# Mutations in a nanobody against a PBP family protein

The target was a phospholipid-binding protein of the PBP family, from Lactobacillaceae.

Target sequence: MKINVSLDDNNFLPDKYAKFAPAENRLNDTPVTNFPITVDEVPDGTQSLAVVFVDYDSVPVAGFVWIHWLAANLPVADIPEDLVHSDVSYTHGTNSKYAQYRQDNPALTQNYVGPTPPDKTHDYTLKVLAVDTQLDLDDGYFLNDFRRAVKGHVLASASVELPARSN

Starting nanobody, numbered sequentially: QWQLVESGGGLVQAGGSLRLSCTASGFSVRIAFMGWYRQTAGNEREWVAFIFIRGSILYADSVKGRFTISRDNAKNTVYLQMNSLKPEDTAVYYCAAQIKGRDGRQHWGQGTPVTVSS

The predicted pose of the binder on its target:
Amino acid sequence: MKINVSLDDNNFLPDKYAKFAPAENRLNDTPVTNFPITVDEVPDGTQSLAVVFVDYDSVPVAGFVWIHWLAANLPVADIPEDLVHSDVSYTHGTNSKYAQYRQDNPALTQNYVGPTPPDKTHDYTLKVLAVDTQLDLDDGYFLNDFRRAVKGHVLASASVELPARSN
Amino acid sequence: QWQLVESGGGLVQAGGSLRLSCTASGFSVRIAFMGWYRQTAGNEREWVAFIFIRGSILYADSVKGRFTISRDNAKNTVYLQMNSLKPEDTAVYYCAAQIKGRDGRQHWGQGTPVTVSS
Repeated sequence: MKINVSLDDNNFLPDKYAKFAPAENRLNDTPVTNFPITVDEVPDGTQSLAVVFVDYDSVPVAGFVWIHWLAANLPVADIPEDLVHSDVSYTHGTNSKYAQYRQDNPALTQNYVGPTPPDKTHDYTLKVLAVDTQLDLDDGYFLNDFRRAVKGHVLASASVELPARSN
Repeated sequence: QWQLVESGGGLVQAGGSLRLSCTASGFSVRIAFMGWYRQTAGNEREWVAFIFIRGSILYADSVKGRFTISRDNAKNTVYLQMNSLKPEDTAVYYCAAQIKGRDGRQHWGQGTPVTVSS
């Protein structure tokens, strides 16, 4: 299984998806447009894809890993740009904006939230999982729910590091 | 000024149905992220249903299969169809809107009370 995300000429995640996104790609001053993901060499028997996008480099800054994007029960296909405004049906997971918004803002908390590293370039870790079933998850699921639901169902996974600029 | 006006709340017996309406003025619901929330006394407001601009729809687990959110762009209105109502659905129901852009703040209606009797 292989995944690809196009980087800009300086080898960063393009501004459209991150800290310097233009206004049309923001909600409540937060980047919310996800990058497209090309998915290749998916194993036979795959019934769905899942996405986990996190910032391990946030630990020295915030004290914990920051969850930017959780999506599950995606069709076995390339993942389009701006997924929540596409025709793709999937299950939305809860990101770390939950700490600020709780139940008040699903547009932010159950969506992609783009990298906004406060101090330096961070490497954001994108993982895509090939899953042998549709997972029994509801919209708003948390990472711990995903980990339990996916256990024993992962046929393959692929990961890439996506650097995002701070300046 | 942007306004949201909810209607359709009231008293209903368990197992019954209500349809809530949220009519927007000052902006088009076509370009907004629209949602329904509810709040009981002394508790935080919780989301119930949400509709993205192009048709992704989210439901809270507690209402999935019983509630349906929909949008009528011509009437500038968002609906919440509530079926198979339970006493725990008793709350004040709020409509909220966000419009994309840097200042995508939530705009709230005044709320419409719903009471489900046993």

Every structure and outcome here was a computer prediction, with nothing measured at the bench.

## Q98T+G101Q

We begin in CDR3 with Q98T+G101Q, which was predicted to be harmful relative to the starting design. Binder Q98 had rested against target L27, and binder G101 had shared a backbone hydrogen bond with target R26. The variant could not be placed reliably on the target, and neither mutation could be blamed alone.

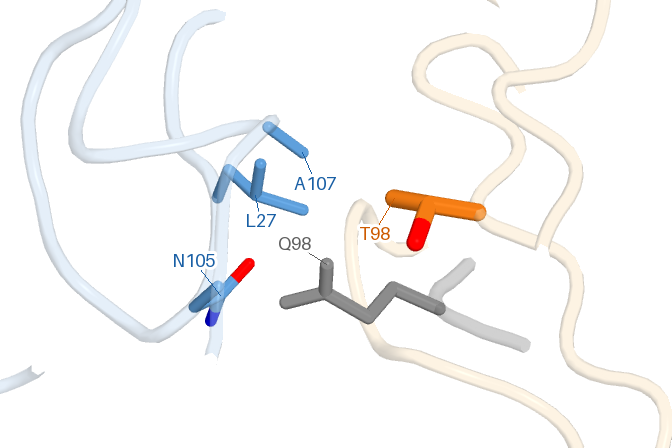
Q98T near target L27, N105 and A107, with the old side chain gray, the new one orange and target residues blue. In every panel, a dashed line is a polar contact in that particular model; some don't hold up in repeat predictions, and the text doesn't count them.

## F50R

In CDR2, F50R was predicted to be harmful. The phenylalanine had lain against P106 and A107, two nonpolar residues in a target helix. No dependable pose emerged with arginine, plausibly because that patch offered nothing to compensate a charge.

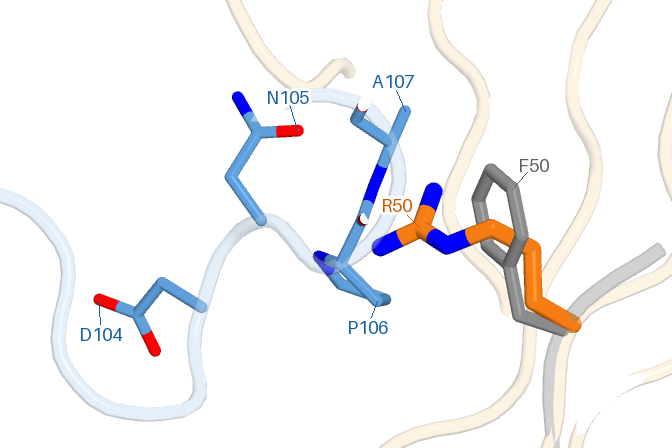
F50R, overlaid on the earlier pose, near target D104, N105, P106 and A107.

## S56F

The prediction for S56F, also in CDR2, was harmful. The small serine had sat against target H92. A phenyl ring may have been too bulky there, though the variant's placement was too uncertain to tell.

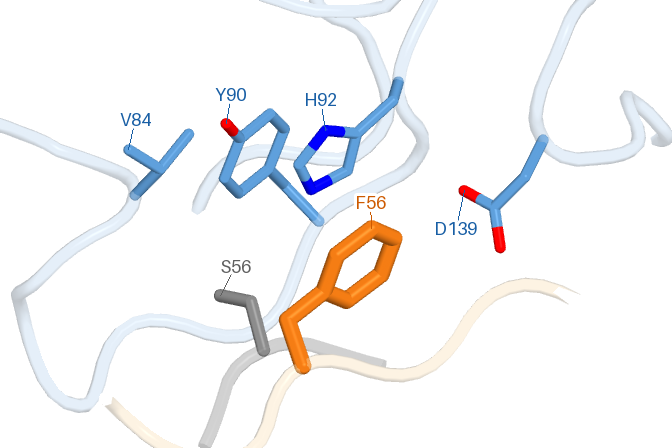
S56F beside target V84, Y90, H92 and D139.

## K100L

K100L, in CDR3, was predicted to be very helpful, and it replaced the starting design as the current lead. Lysine had only grazed target E24, R26 and L27, and leucine remained in light contact with those, plus A23 and V32. Elsewhere, binder R45 gained a salt bridge to target D104, binder S56 a backbone hydrogen bond to target V84, and binder D61 a contact with target D138.

The faint local contacts hardly explained so large a gain. Perhaps it helped to remove a positive charge near target R26 and offer L27 a hydrophobic neighbor.

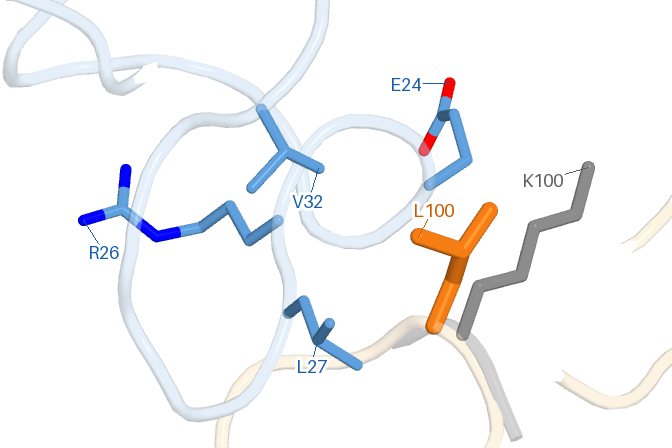
K100L with target E24, R26, L27 and V32.

## F33H+F50L

Against the current lead, F33H+F50L was predicted to be very harmful. F33, in CDR1, had touched target L27, H85 and A107, while binder F50 had covered target P106 and A107. No trustworthy complex resulted. A more polar ring and a smaller side chain probably weakened this hydrophobic cluster, in unknown proportions.

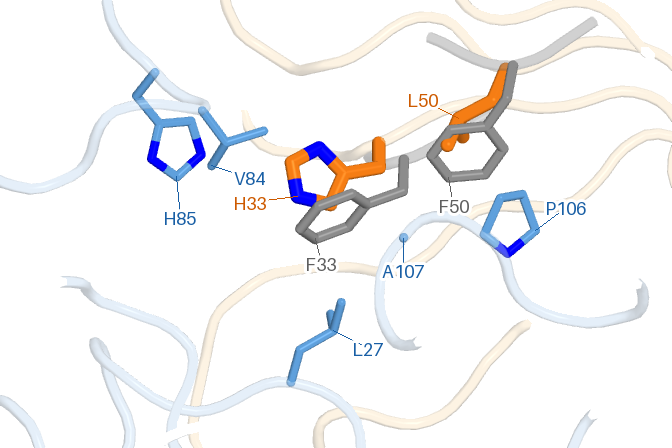
F33H+F50L among target L27, V84, H85, P106 and A107.

## R54N

R54N, in CDR2, came out as strongly harmful in the prediction. Arginine had leaned on target H85 and hydrogen-bonded to its backbone. Asparagine touched target V84 and H85 and bonded to the backbones of L83, V84 and S86, while binder K64 picked up a salt bridge to target D138.

However, binder F33 lost target H85, binder Y37 lost target P106, and the bridge from binder R45 to target D104 disappeared. Those wider losses may have outweighed the new hydrogen bonds.

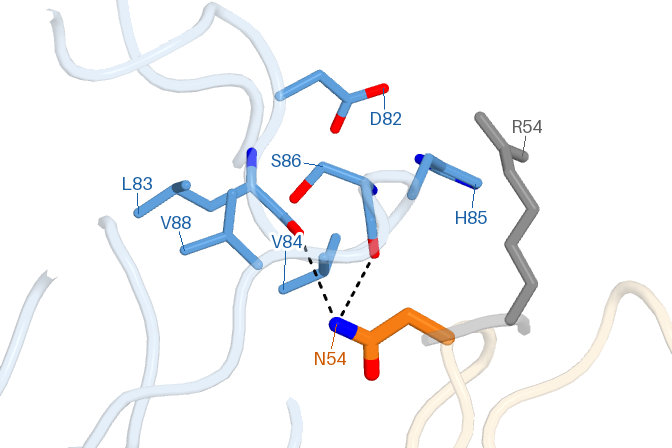
R54N with target L83, V84, H85 and S86.

## L58H

Next came L58H, predicted to be very harmful. This CDR2 leucine had nestled against target H92, Q110 and D139, whereas histidine left the pose unresolved. Polar as those neighbors were, they apparently suited an aliphatic side chain.

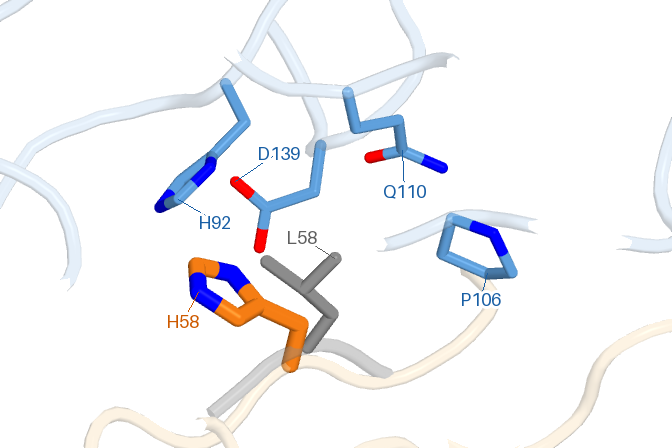
L58H, superimposed on the earlier pose, near target H92, P106, Q110 and D139.

## R54Q

R54Q was predicted to be severely harmful. With no reliable pose, the fate of arginine's contacts with target H85 was unclear. Glutamine could still donate hydrogen bonds, so the missing reach or charge may have mattered more.

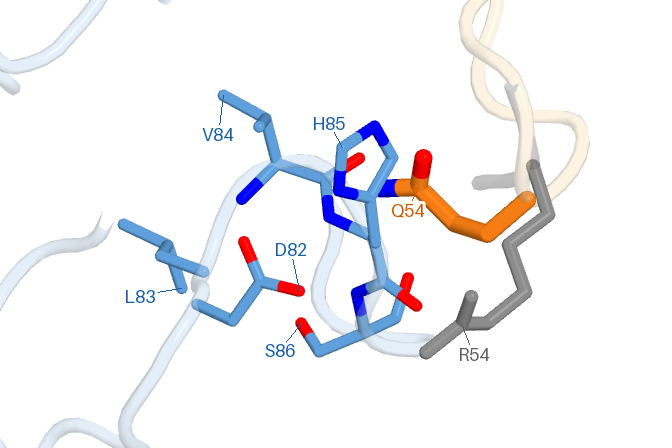
R54Q, laid over the earlier pose, beside target D82, V84, H85 and S86.

## L58R+L100R

Together, L58R+L100R were predicted to be very harmful. Binder L58 had fitted against target H92, Q110 and D139, and binder L100 had brushed the target loop around R26 and L27. The variant found no convincing placement. Restoring a positive charge at position 100 might have undone the earlier gain, but either arginine could have been responsible.

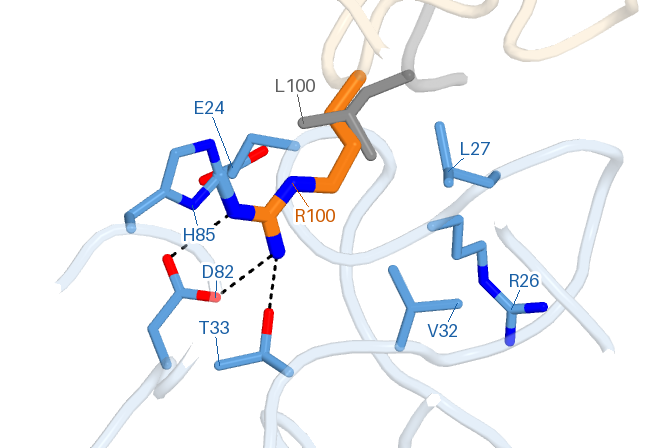
L100R near target E24, R26, L27 and V32.

## R54Y

For R54Y, the predicted effect was strongly harmful. Tyrosine might in principle have stacked on target H85, where arginine had rested, but no credible complex formed in the model. A rigid ring seemed a poor substitute for a flexible, charged chain.

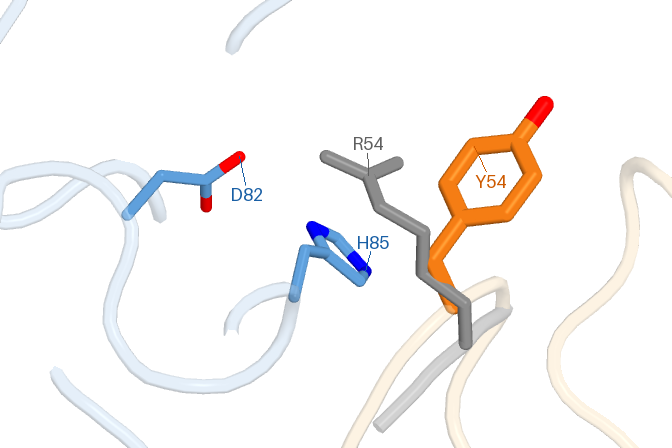
R54Y beside target D82 and H85.

## I53T+S56T

The CDR2 pair I53T+S56T was predicted to be harmful. Binder position 53 exchanged packing against target H85 for a hydrogen bond to it. At binder position 56, threonine kept the side-chain bond to the backbone of target V84, lost the bond between their backbones, and touched target H92 instead of hydrogen-bonding to it.

Binder K64 gained a salt bridge to target D138, but binder R45 lost its bridge to target D104, and binder F52 lost target A107 and N111. The two mutations may have shifted how the loop sat.

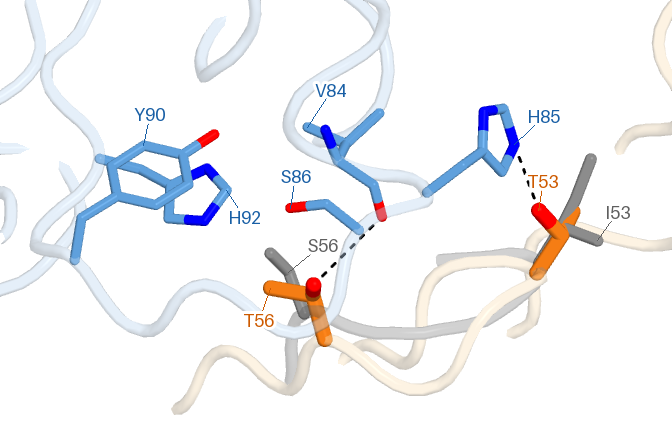
I53T+S56T with target V84, H85, S86, Y90 and H92.

## R54S

R54S was predicted to be very harmful, and its pose was uncertain. Serine was probably too short to reproduce arginine's packing and hydrogen bond at target H85.

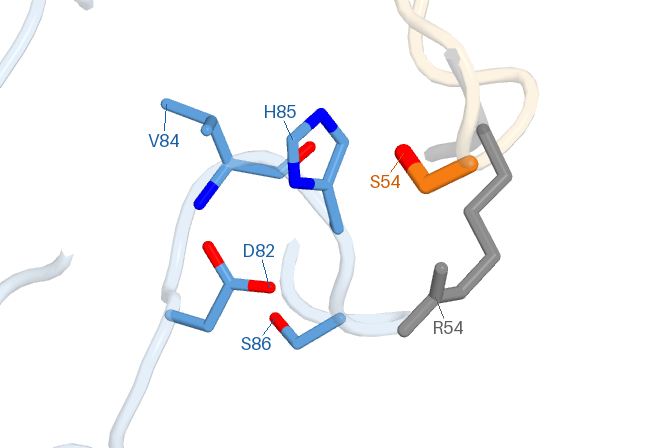
R54S, overlaid on the earlier pose, near target D82, V84, H85 and S86.

## G101D

Back in CDR3, the prediction marked G101D as highly harmful. In the current lead, this glycine had formed backbone hydrogen bonds with target R26 and N28. Aspartate gave no dependable structure for the complex, and such a close approach of backbones may have left little room for a side chain.

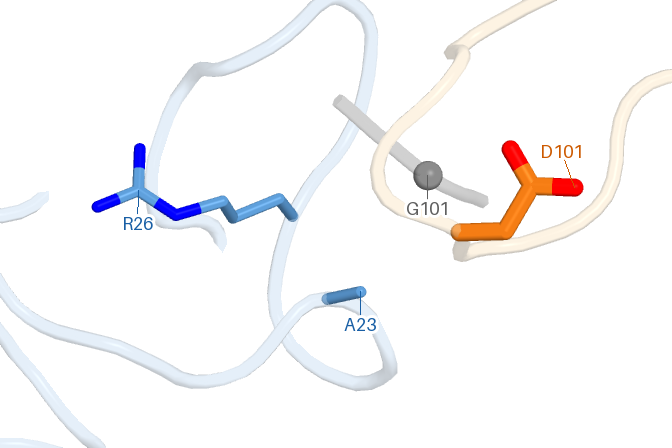
G101D beside target A23 and R26.

## I57Y+G104S

I57Y+G104S was predicted to be helpful, and both mutations joined K100L in the current lead. In CDR2, tyrosine only skimmed target D139, as isoleucine had. In CDR3, glycine had scarcely reached target L27 and N28, whereas serine pressed against L27 and hydrogen-bonded to the backbone of N28.

Contacts also rearranged around target V84. Binder F33 moved there from target H85, binder I53 gained contact with it, and binder R54 formed a backbone hydrogen bond to it as binder S56 lost its own bonds there. The new serine looked the likelier contributor, but no variant separated the two mutations.

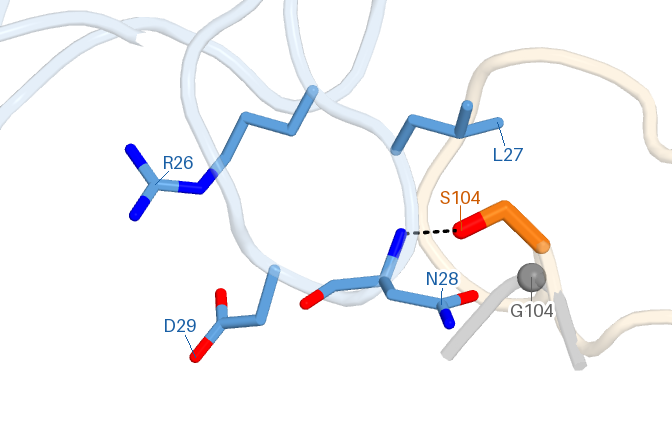
G104S with target R26, L27, N28 and D29.

## R54P

R54P was predicted to be very harmful. By now, the arginine had a backbone hydrogen bond with target V84, contact with H85 and a salt bridge to D87. The proline variant could not be positioned with confidence, perhaps because it lacked both the charge and a backbone amide hydrogen.

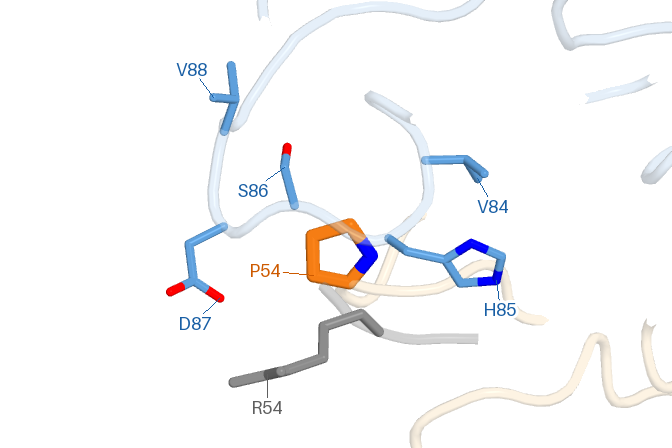
R54P near target V84, H85, S86 and D87.

## Q98W

The prediction for Q98W was strongly harmful. In the current lead, this CDR3 glutamine had touched target L27 and hydrogen-bonded to N28 and N105. Tryptophan yielded no reliable pose, and was probably too large and unable to replace both bonds.

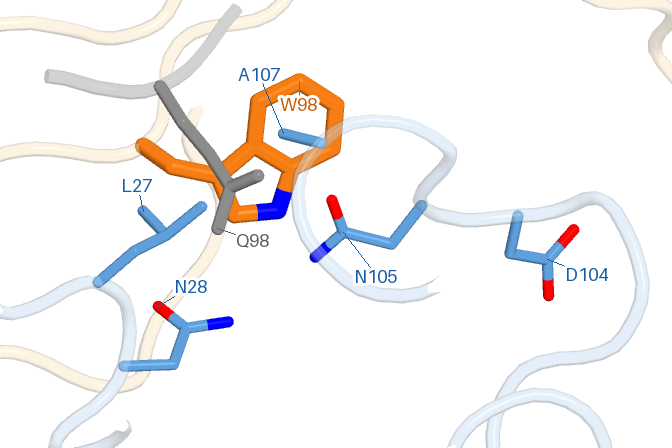
Q98W among target L27, N28, D104, N105 and A107.

## F52Y+I53V

F52Y+I53V, in CDR2, was predicted to be very harmful. Binder F52 had been surrounded by target V84, H92, A107 and N111, and binder I53 had covered target V84 and H85. The variant's placement was unresolved. An added hydroxyl may have crowded the first site, or a shorter branch may have loosened the second.

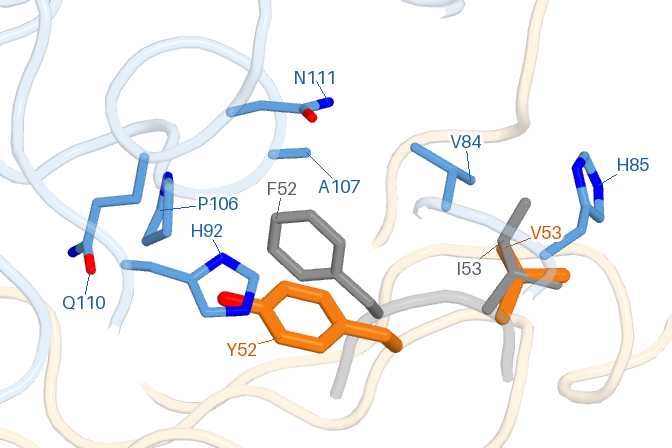
F52Y+I53V, superimposed on the earlier pose, with target V84, H85, H92, A107 and N111.

## K100L+I57Y+G104S

The best design overall carried K100L+I57Y+G104S, a combination predicted to be very helpful relative to the start.

Final nanobody: QWQLVESGGGLVQAGGSLRLSCTASGFSVRIAFMGWYRQTAGNEREWVAFIFIRGSYLYADSVKGRFTISRDNAKNTVYLQMNSLKPEDTAVYYCAAQILGRDSRQHWGQGTPVTVSS

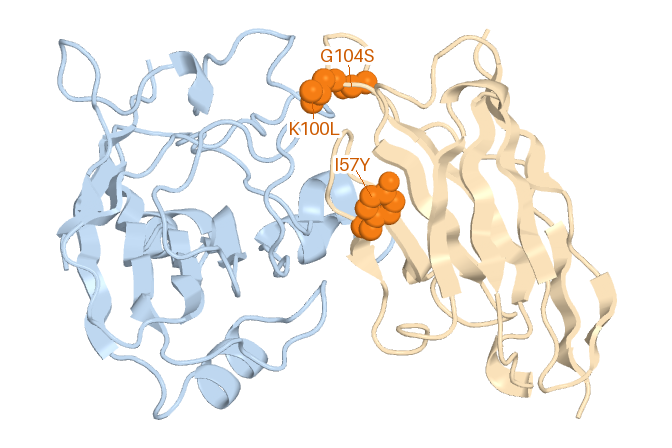
The whole final complex, with the target pale blue, the binder pale orange and the side chains that differ from the start as orange spheres.

So what did this target want? The predictions favored a hydrophobic center, with binder F33, F50, F52 and I53 over target L27, V84, H85, P106 and A107, and binder L58 against target H92 and Q110. They preferred arginine at binder position 54, beside target H85 and D87, to every replacement tried. Framework Y37 and W47 also covered target P106, and binder E44, R45 and K64 paired with target R102, D104 and D138, respectively, though no variant tested these positions.

Along the target loop around L27, the predictions favored a CDR3 with hydrogen-bonding glutamine at 98, uncharged leucine at 100, glycine at 101 and, less certainly, serine at 104. They argued against charged or more polar residues in the binder's hydrophobic center, bulky rings at its positions 56 and 98, and a positive charge at 100.